Client: My target is a DKNYY family protein from an unclassified Flavobacterium: MKYITILVFLFGLNMFAQDSIVMKQSKSVMFSNWYVFYADSTFKHYFQTDDGQMWFGVGNYEDKGRKRILKFKDPDLNFKWIVKAHYESNFERILTRKKSRFKSKDYYHTSRRKFVYFEPVKKQ

The starting nanobody is: EVQLVESGGGLVQAGGSLRLSCAASGSTLSDNDNRWYRQAPGKQRELVASIDSDGDTEYVDSVKGRFTISRDNAENTLYLQMNSLKPEDTAVYYCWDFKISPDPEYYWGQGTQVTVSS

The two are predicted to dock like this:
């Protein structure tokens, strides 16, 4: 019992040792669009525009089957680096897991397709 | 400390060519997204060309077919080959380095002047 709990905990810690999973929109060269998902069910979102602006948001996520439901929070006005970014808050997004990718509505109209895909970014 | 050092700018006649270089230290460009921007007098800074960490490239319409962005991973250097230069290409050119990460940081070069005379 004790060793099984330790192994599960150590395996879980190894999963969390990466601290985050970064999911980037594929086929995005003139802009960058990515989520950072943490094991504590928090996330960050960044959208780097072609003119160099940064759109930033944070919130919590919940997994329901293949869906990851993102709830954006209102800004914490004590973030001094928020001044360089447009803060996005107070809305929801839904991502649908497709193997190792997330399928998403194209919220920023980055393509002619209705949906875009987010892929994991390898750690270096 | 990340440093981006641009070079290769200068004065050139219309129809001519220039090759801009951006040597990086403290950052591995091939892991990142890189861009060239330019700013003409009295105008806002604009994107020119982009290369992502996978090596995929994209250009604004006004430079397509004339400009080529590339990266030498061994030399950790970003390039912009500019052919068929026009007076409208006169600007300060900036390289830009950006890593997609949980806490993103991006860096600008100091800029290099390109002047295209008619």

How does it sit?

Consultant: Numbering each chain sequentially, the binder's CDR3 lies across target strands bearing Trp34, Tyr46 and Met54. CDR2 and the framework meet target loops at Val29, Met30 and Asp50, while CDR1 adds polar contacts. Every structure and binding effect here comes from computation, not experiment.

Client: Binder Arg35 hydrogen-bonds to the backbone of target Thr49. How would you characterise R35Q?

Consultant: Predicted binding suffers badly, and no reliable pose emerges. Glutamine may lack the reach or charge this site needs.

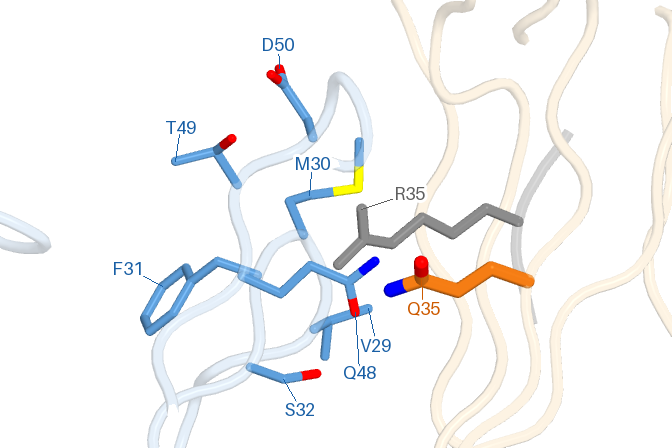
R35Q near target Thr49 and Asp50, with the old side chain gray, the new one orange and target residues blue. In every panel, a dashed line is a polar contact in that particular model; the discussion ignores those that don't recur across predictions.

Client: Binder Asp33 forms a salt bridge with target Lys24 and a hydrogen bond with Ser32. I only have budget for improvements. Does D33E qualify?

Consultant: It doesn't; predicted binding drops sharply, and the model cannot place the binder with confidence. The charge is unchanged, so length probably matters.

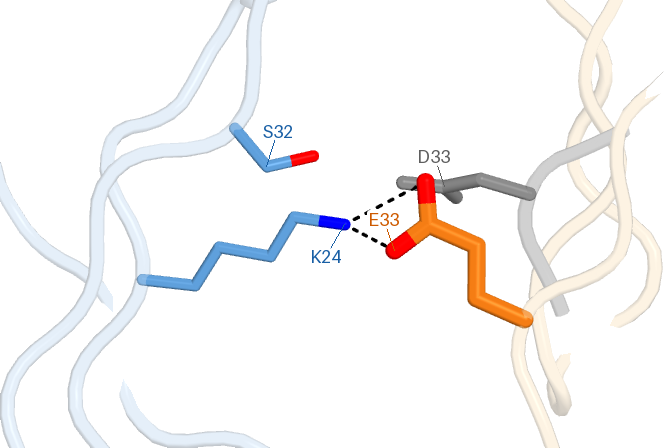
D33E beside target Lys24 and Ser32.

Client: Is D31G+E58Y+F98W expected to enhance or reduce affinity? The old residues touch target Gln124, Val29 and Met30, and Trp34 and Met54, respectively.

Consultant: It is expected to reduce it. Binder Gly31 loses its contact, Tyr58 keeps the same partners, and Trp98 spreads onto target Ser32, Tyr46, Phe47 and Gln48. Other packing on target Val29, Met30 and Ser32 is lost, perhaps displaced by the added bulk.

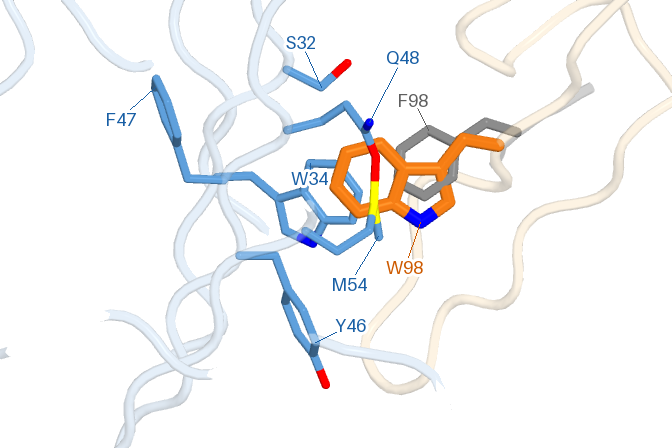
F98W among target Trp34, Tyr46, Gln48 and Met54.

Client: Would D33K+T57R+I100N make it worse or better? Besides Asp33's polar pairing, binder Thr57 grazes target Val29, and Ile100 rests on target Lys24, Ser32 and Trp34.

Consultant: Far worse in the prediction, with no dependable pose. Lysine could repel target Lys24, and asparagine gives up hydrophobic packing, but their effects cannot be separated.

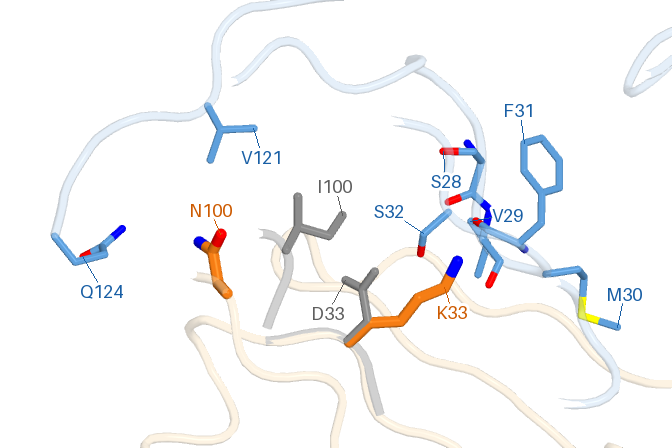
I100N and D33K laid onto the earlier pose, near target Ser32, Val121 and Gln124.

Client: Binder Asp31 leans on target Gln124. What is the effect of D31T?

Consultant: Predicted binding is essentially unaltered, so the baseline stays. Threonine adds a hydrogen bond to that glutamine, but the target's terminal residue may be too mobile to reward it.

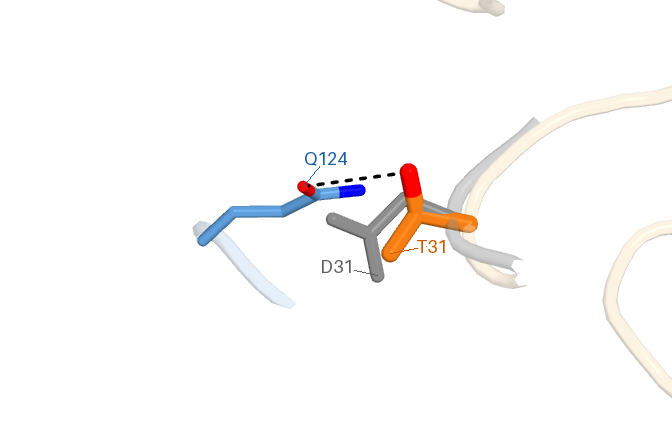
D31T beside target Gln124.

Client: Binder Asp52 only brushes target Lys24 and Val29. Does D52N earn a place in my budget?

Consultant: It does; predicted binding goes up, and this becomes the baseline. Asn52 hydrogen-bonds to the backbone of target Ser28 and sits against Val29, while binder Phe98 gains target Gln48. The amide can donate a hydrogen bond where aspartate cannot, which likely suits this loop.

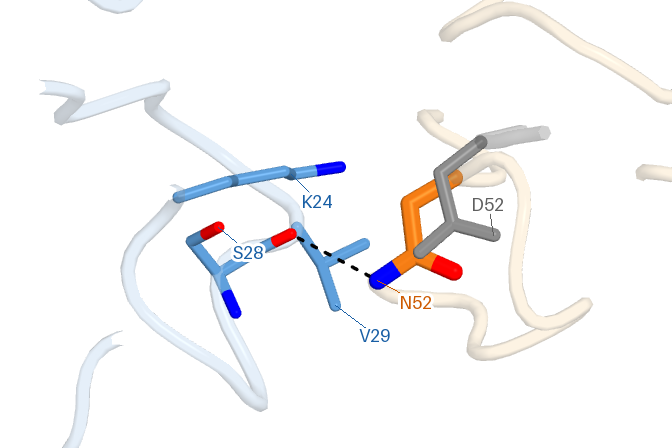
D52N near target Lys24, Ser28 and Val29.

Client: Is S53L+P102E+Y106S expected to be enhancing or reducing? Binder Ser53 skims target Lys24, and Tyr106 has no lasting contact. Pro102 packs against target Val22 and Val36, its backbone bonding to Lys44 and Tyr46.

Consultant: Expected to be enhancing, so all three join the baseline. Glu102 keeps the backbone bonds and adds hydrogen bonds to target Ser20 and Tyr38. Leu53 lies against target Lys24, and Ser106 stays clear. Either new contact could help, though neither is isolated.

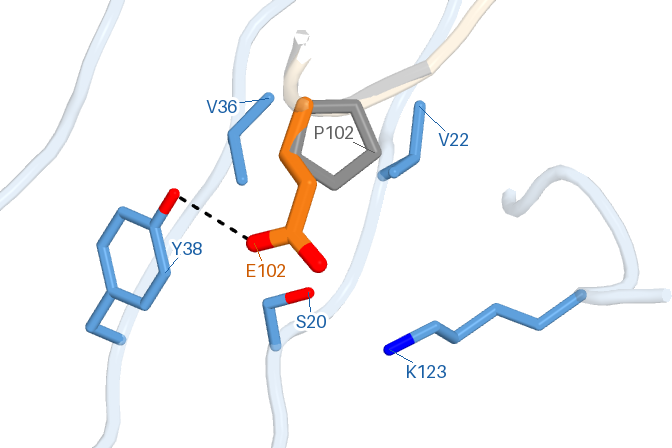
P102E among target Ser20, Val22, Val36, Tyr38 and Lys123.

Client: Would N52S+L53I+P104T be worse or better? Binder Asn52 holds the target's Ser28 loop, Leu53 meets target Lys24, and Pro104 nestles against target Trp34, Tyr46 and Met54.

Consultant: Much worse, as modelled. Ser52 loses the hydrogen bond, while Ile53 and Thr104 keep their partners. Binder Asp33 even regains its salt bridge, which had lapsed in the baseline. The lost bond or the loss of proline's rigidity may be responsible.

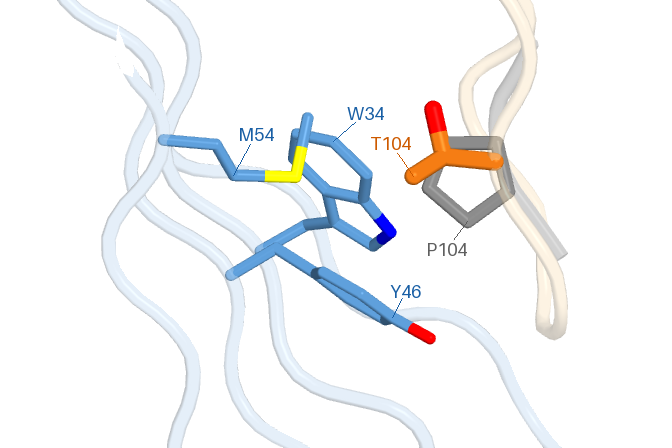
P104T against target Trp34, Tyr46 and Met54.

Client: How would you describe I100L+S101R+P104N? Binder Ile100, the Ser101 backbone and Pro104 all engage target Trp34, with Ile100 also on Lys24 and Pro104 on Tyr46 and Met54.

Consultant: Predicted binding suffers heavily, and no trustworthy pose remains. Changing three residues around one tryptophan plausibly disrupts the fit of CDR3.

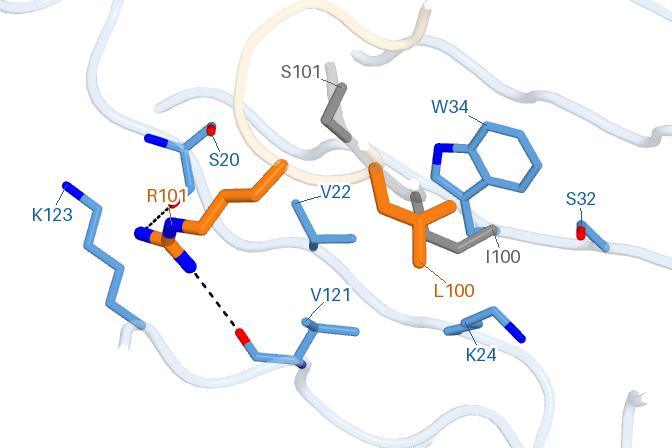
I100L and S101R near target Val22, Lys24, Trp34 and Lys123.

Client: Does N52I+I100V+E102K qualify for funding? Binder Asn52 bonds to target Ser28, Ile100 covers target Lys24 and Trp34, and Glu102 bonds to target Ser20 and Tyr38.

Consultant: It doesn't; computed binding goes down. Val100 keeps its partners and Asp33's salt bridge returns, but the side-chain hydrogen bonds at 52 and 102 vanish, as does Leu53's packing. Those losses probably outweigh the gain.

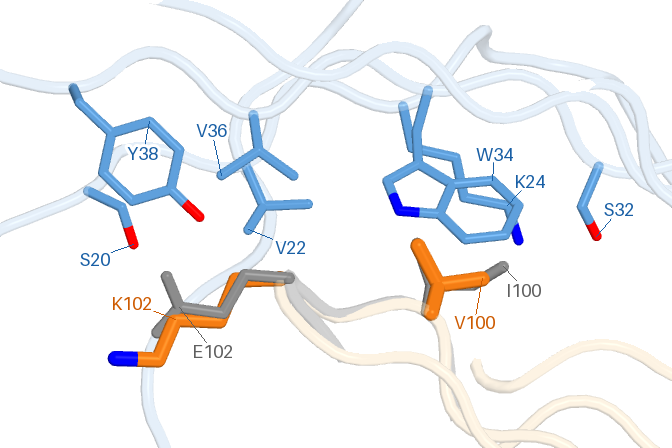
E102K and I100V near target Ser20, Lys24, Trp34 and Tyr38.

Client: Should D31L+I100V+E102P raise or lower affinity? Binder Asp31 now hardly reaches target Gln124, while Ile100 and Glu102 sit as just described.

Consultant: It is expected to lower it greatly. Leu31 and nearby binder residues engage target Gln124, and Val100 trades target Lys24 for Val22. Pro102 makes no stable contact, and binder Ser101 loses its bond to target Trp34, suggesting that CDR3 slips.

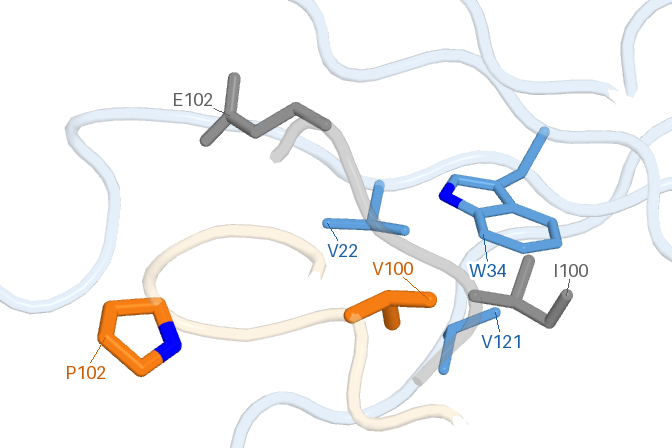
E102P and I100V near target Val22, Trp34 and Val121, with the old binder laid onto the new pose.

Client: Would D54T+Y59L+F98L make it worse or better? Binder Asp54 and Tyr59 just graze target Lys24 and Met30, respectively, and Phe98 presses on target Trp34 and Gln48.

Consultant: Better, by prediction, and all three enter the baseline. Leu98 keeps both partners, Thr54 has no steady contact, and Leu59 remains marginal. Binder Asp33 recovers its salt bridge, and Leu53 reaches target Val121. The binder may seat more snugly, but no single mutation can take credit.

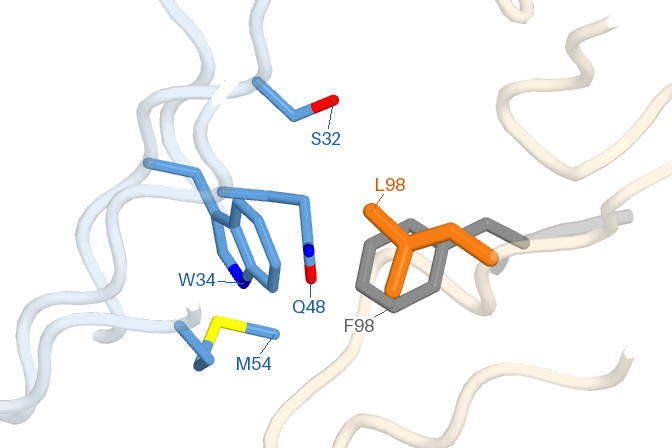
F98L among target Ser32, Trp34, Gln48 and Met54.

Client: With binder Asp33 pairing with target Lys24 and Ser32, what does D33Y do?

Consultant: Predicted binding suffers. Tyr33 hydrogen-bonds to target Ser28 and rests on Ser32, but the salt bridge goes. So do binder Leu53's contact with target Val121 and binder Asp56's bridge to target Lys27. A short acid seems to fit best.

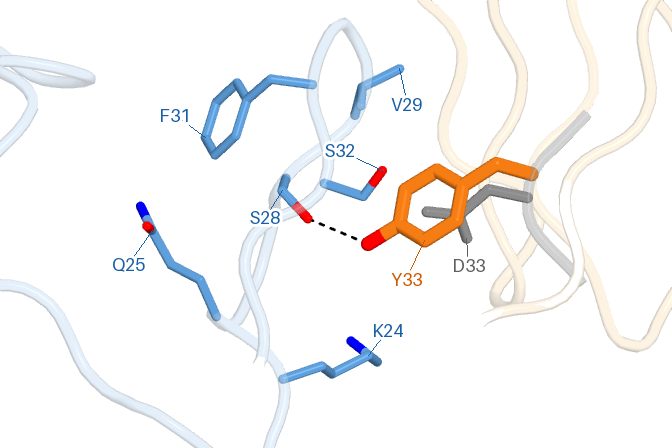
D33Y near target Lys24, Ser28 and Ser32.

Client: Is D33P+T57W+L59Y worth my budget? Asp33 has those same partners, while binder Thr57 and Leu59 lightly touch target Val29 and Met30.

Consultant: No; modelled binding falls steeply. Pro33 scarcely meets target Ser32, and both aromatics stay peripheral. New bonds form to target Gln124, but the Val121 and Lys27 contacts disappear. Losing the aspartate is a likely contributor.

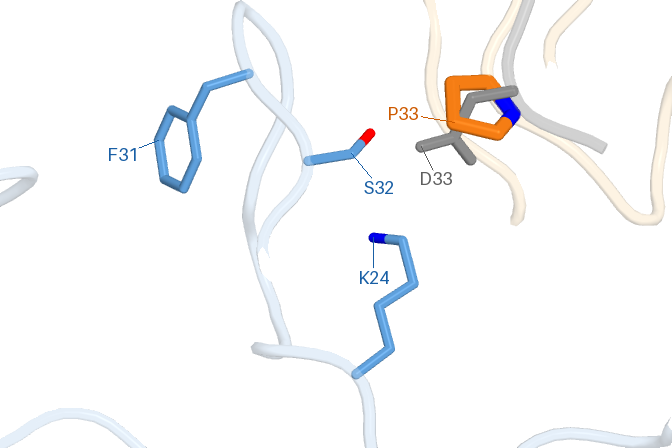
D33P near target Lys24, Phe31 and Ser32.

Client: Binder Arg35 still bonds to the target's Thr49 backbone. Is R35Y expected to enhance or reduce affinity?

Consultant: Expected to reduce it severely, leaving no credible pose. Like glutamine, tyrosine apparently cannot replace arginine's long, positively charged side chain.

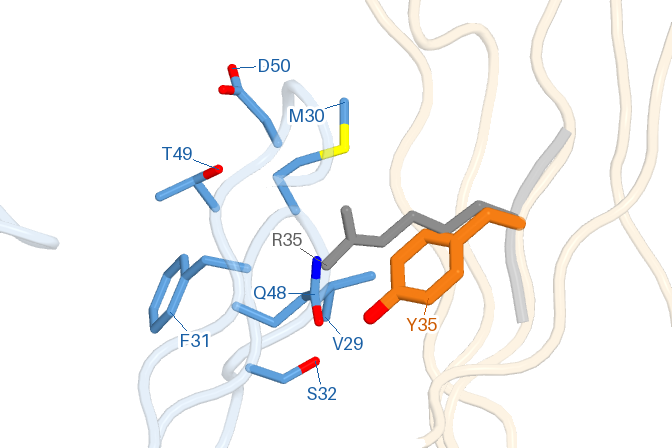
R35Y laid onto the earlier pose, near target Gln48, Thr49 and Asp50.

Client: Would D31L+L98F+E102P be worse or better? Binder Asp31 touches target Gln124, and Leu98 touches target Trp34 and Gln48. Glu102 bonds to target Ser20 and Tyr38 and now bridges to Lys123.

Consultant: Far worse, according to the model. Leu31 keeps its partner, and Phe98 adds target Met54. Pro102 retains the backbone bonds but none of glutamate's polar side-chain contacts, and the bridge to target Lys27 goes. This step undoes parts of two earlier gains, and either reversal may contribute.

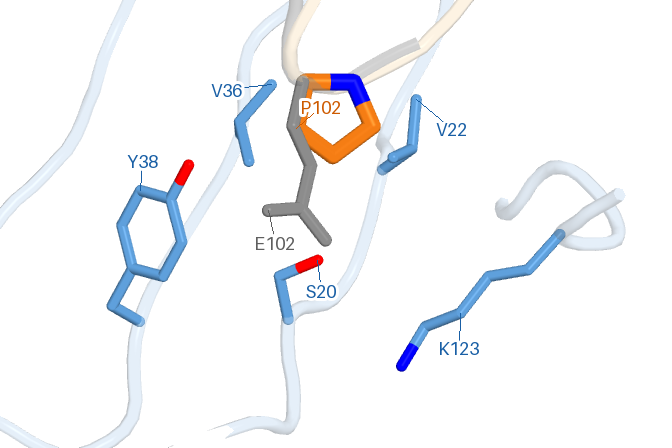
E102P among target Ser20, Val22, Val36, Tyr38 and Lys123.

Client: Which design comes out best overall?

Consultant: The one carrying D52N+S53L+D54T+Y59L+F98L+P102E+Y106S, predicted to bind far better than the start, with a confidently modelled interface: EVQLVESGGGLVQAGGSLRLSCAASGSTLSDNDNRWYRQAPGKQRELVASINLTGDTELVDSVKGRFTISRDNAENTLYLQMNSLKPEDTAVYYCWDLKISEDPESYWGQGTQVTVSS

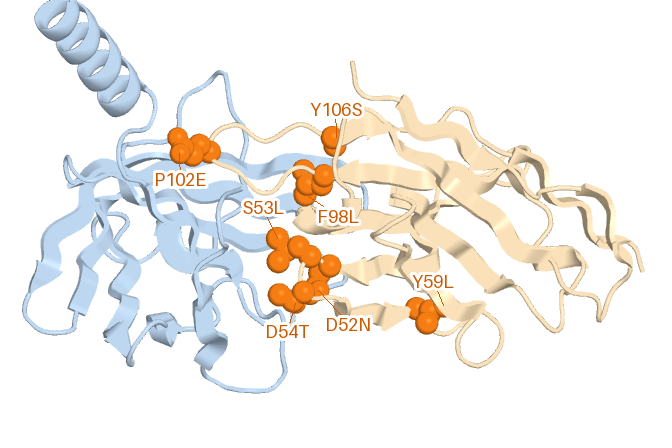
The final complex, with the target pale blue, the binder pale orange and side chains that differ from the start as orange spheres.

Client: So what does this target want from a binder?

Consultant: The predictions favor a short acid at binder position 33 for target Lys24 and Ser32, arginine at 35 for the Thr49 backbone, and asparagine at 52 for the Ser28 backbone. Single mutations support those three.

On the weaker evidence of combined mutations, they favor hydrophobic Leu98, Ile100 and Pro104 around target Trp34, and Leu53 against target Lys24 and Val121. They also favor glutamate at 102, reaching target Ser20, Tyr38 and Lys123, with the CDR3 backbone bonded to the target's strands.

They argue against replacing binder Asp33 or Arg35, removing the polar contacts at 52 and 102, or changing Pro104. Extra contacts with target Gln124 bring no evident predicted gain.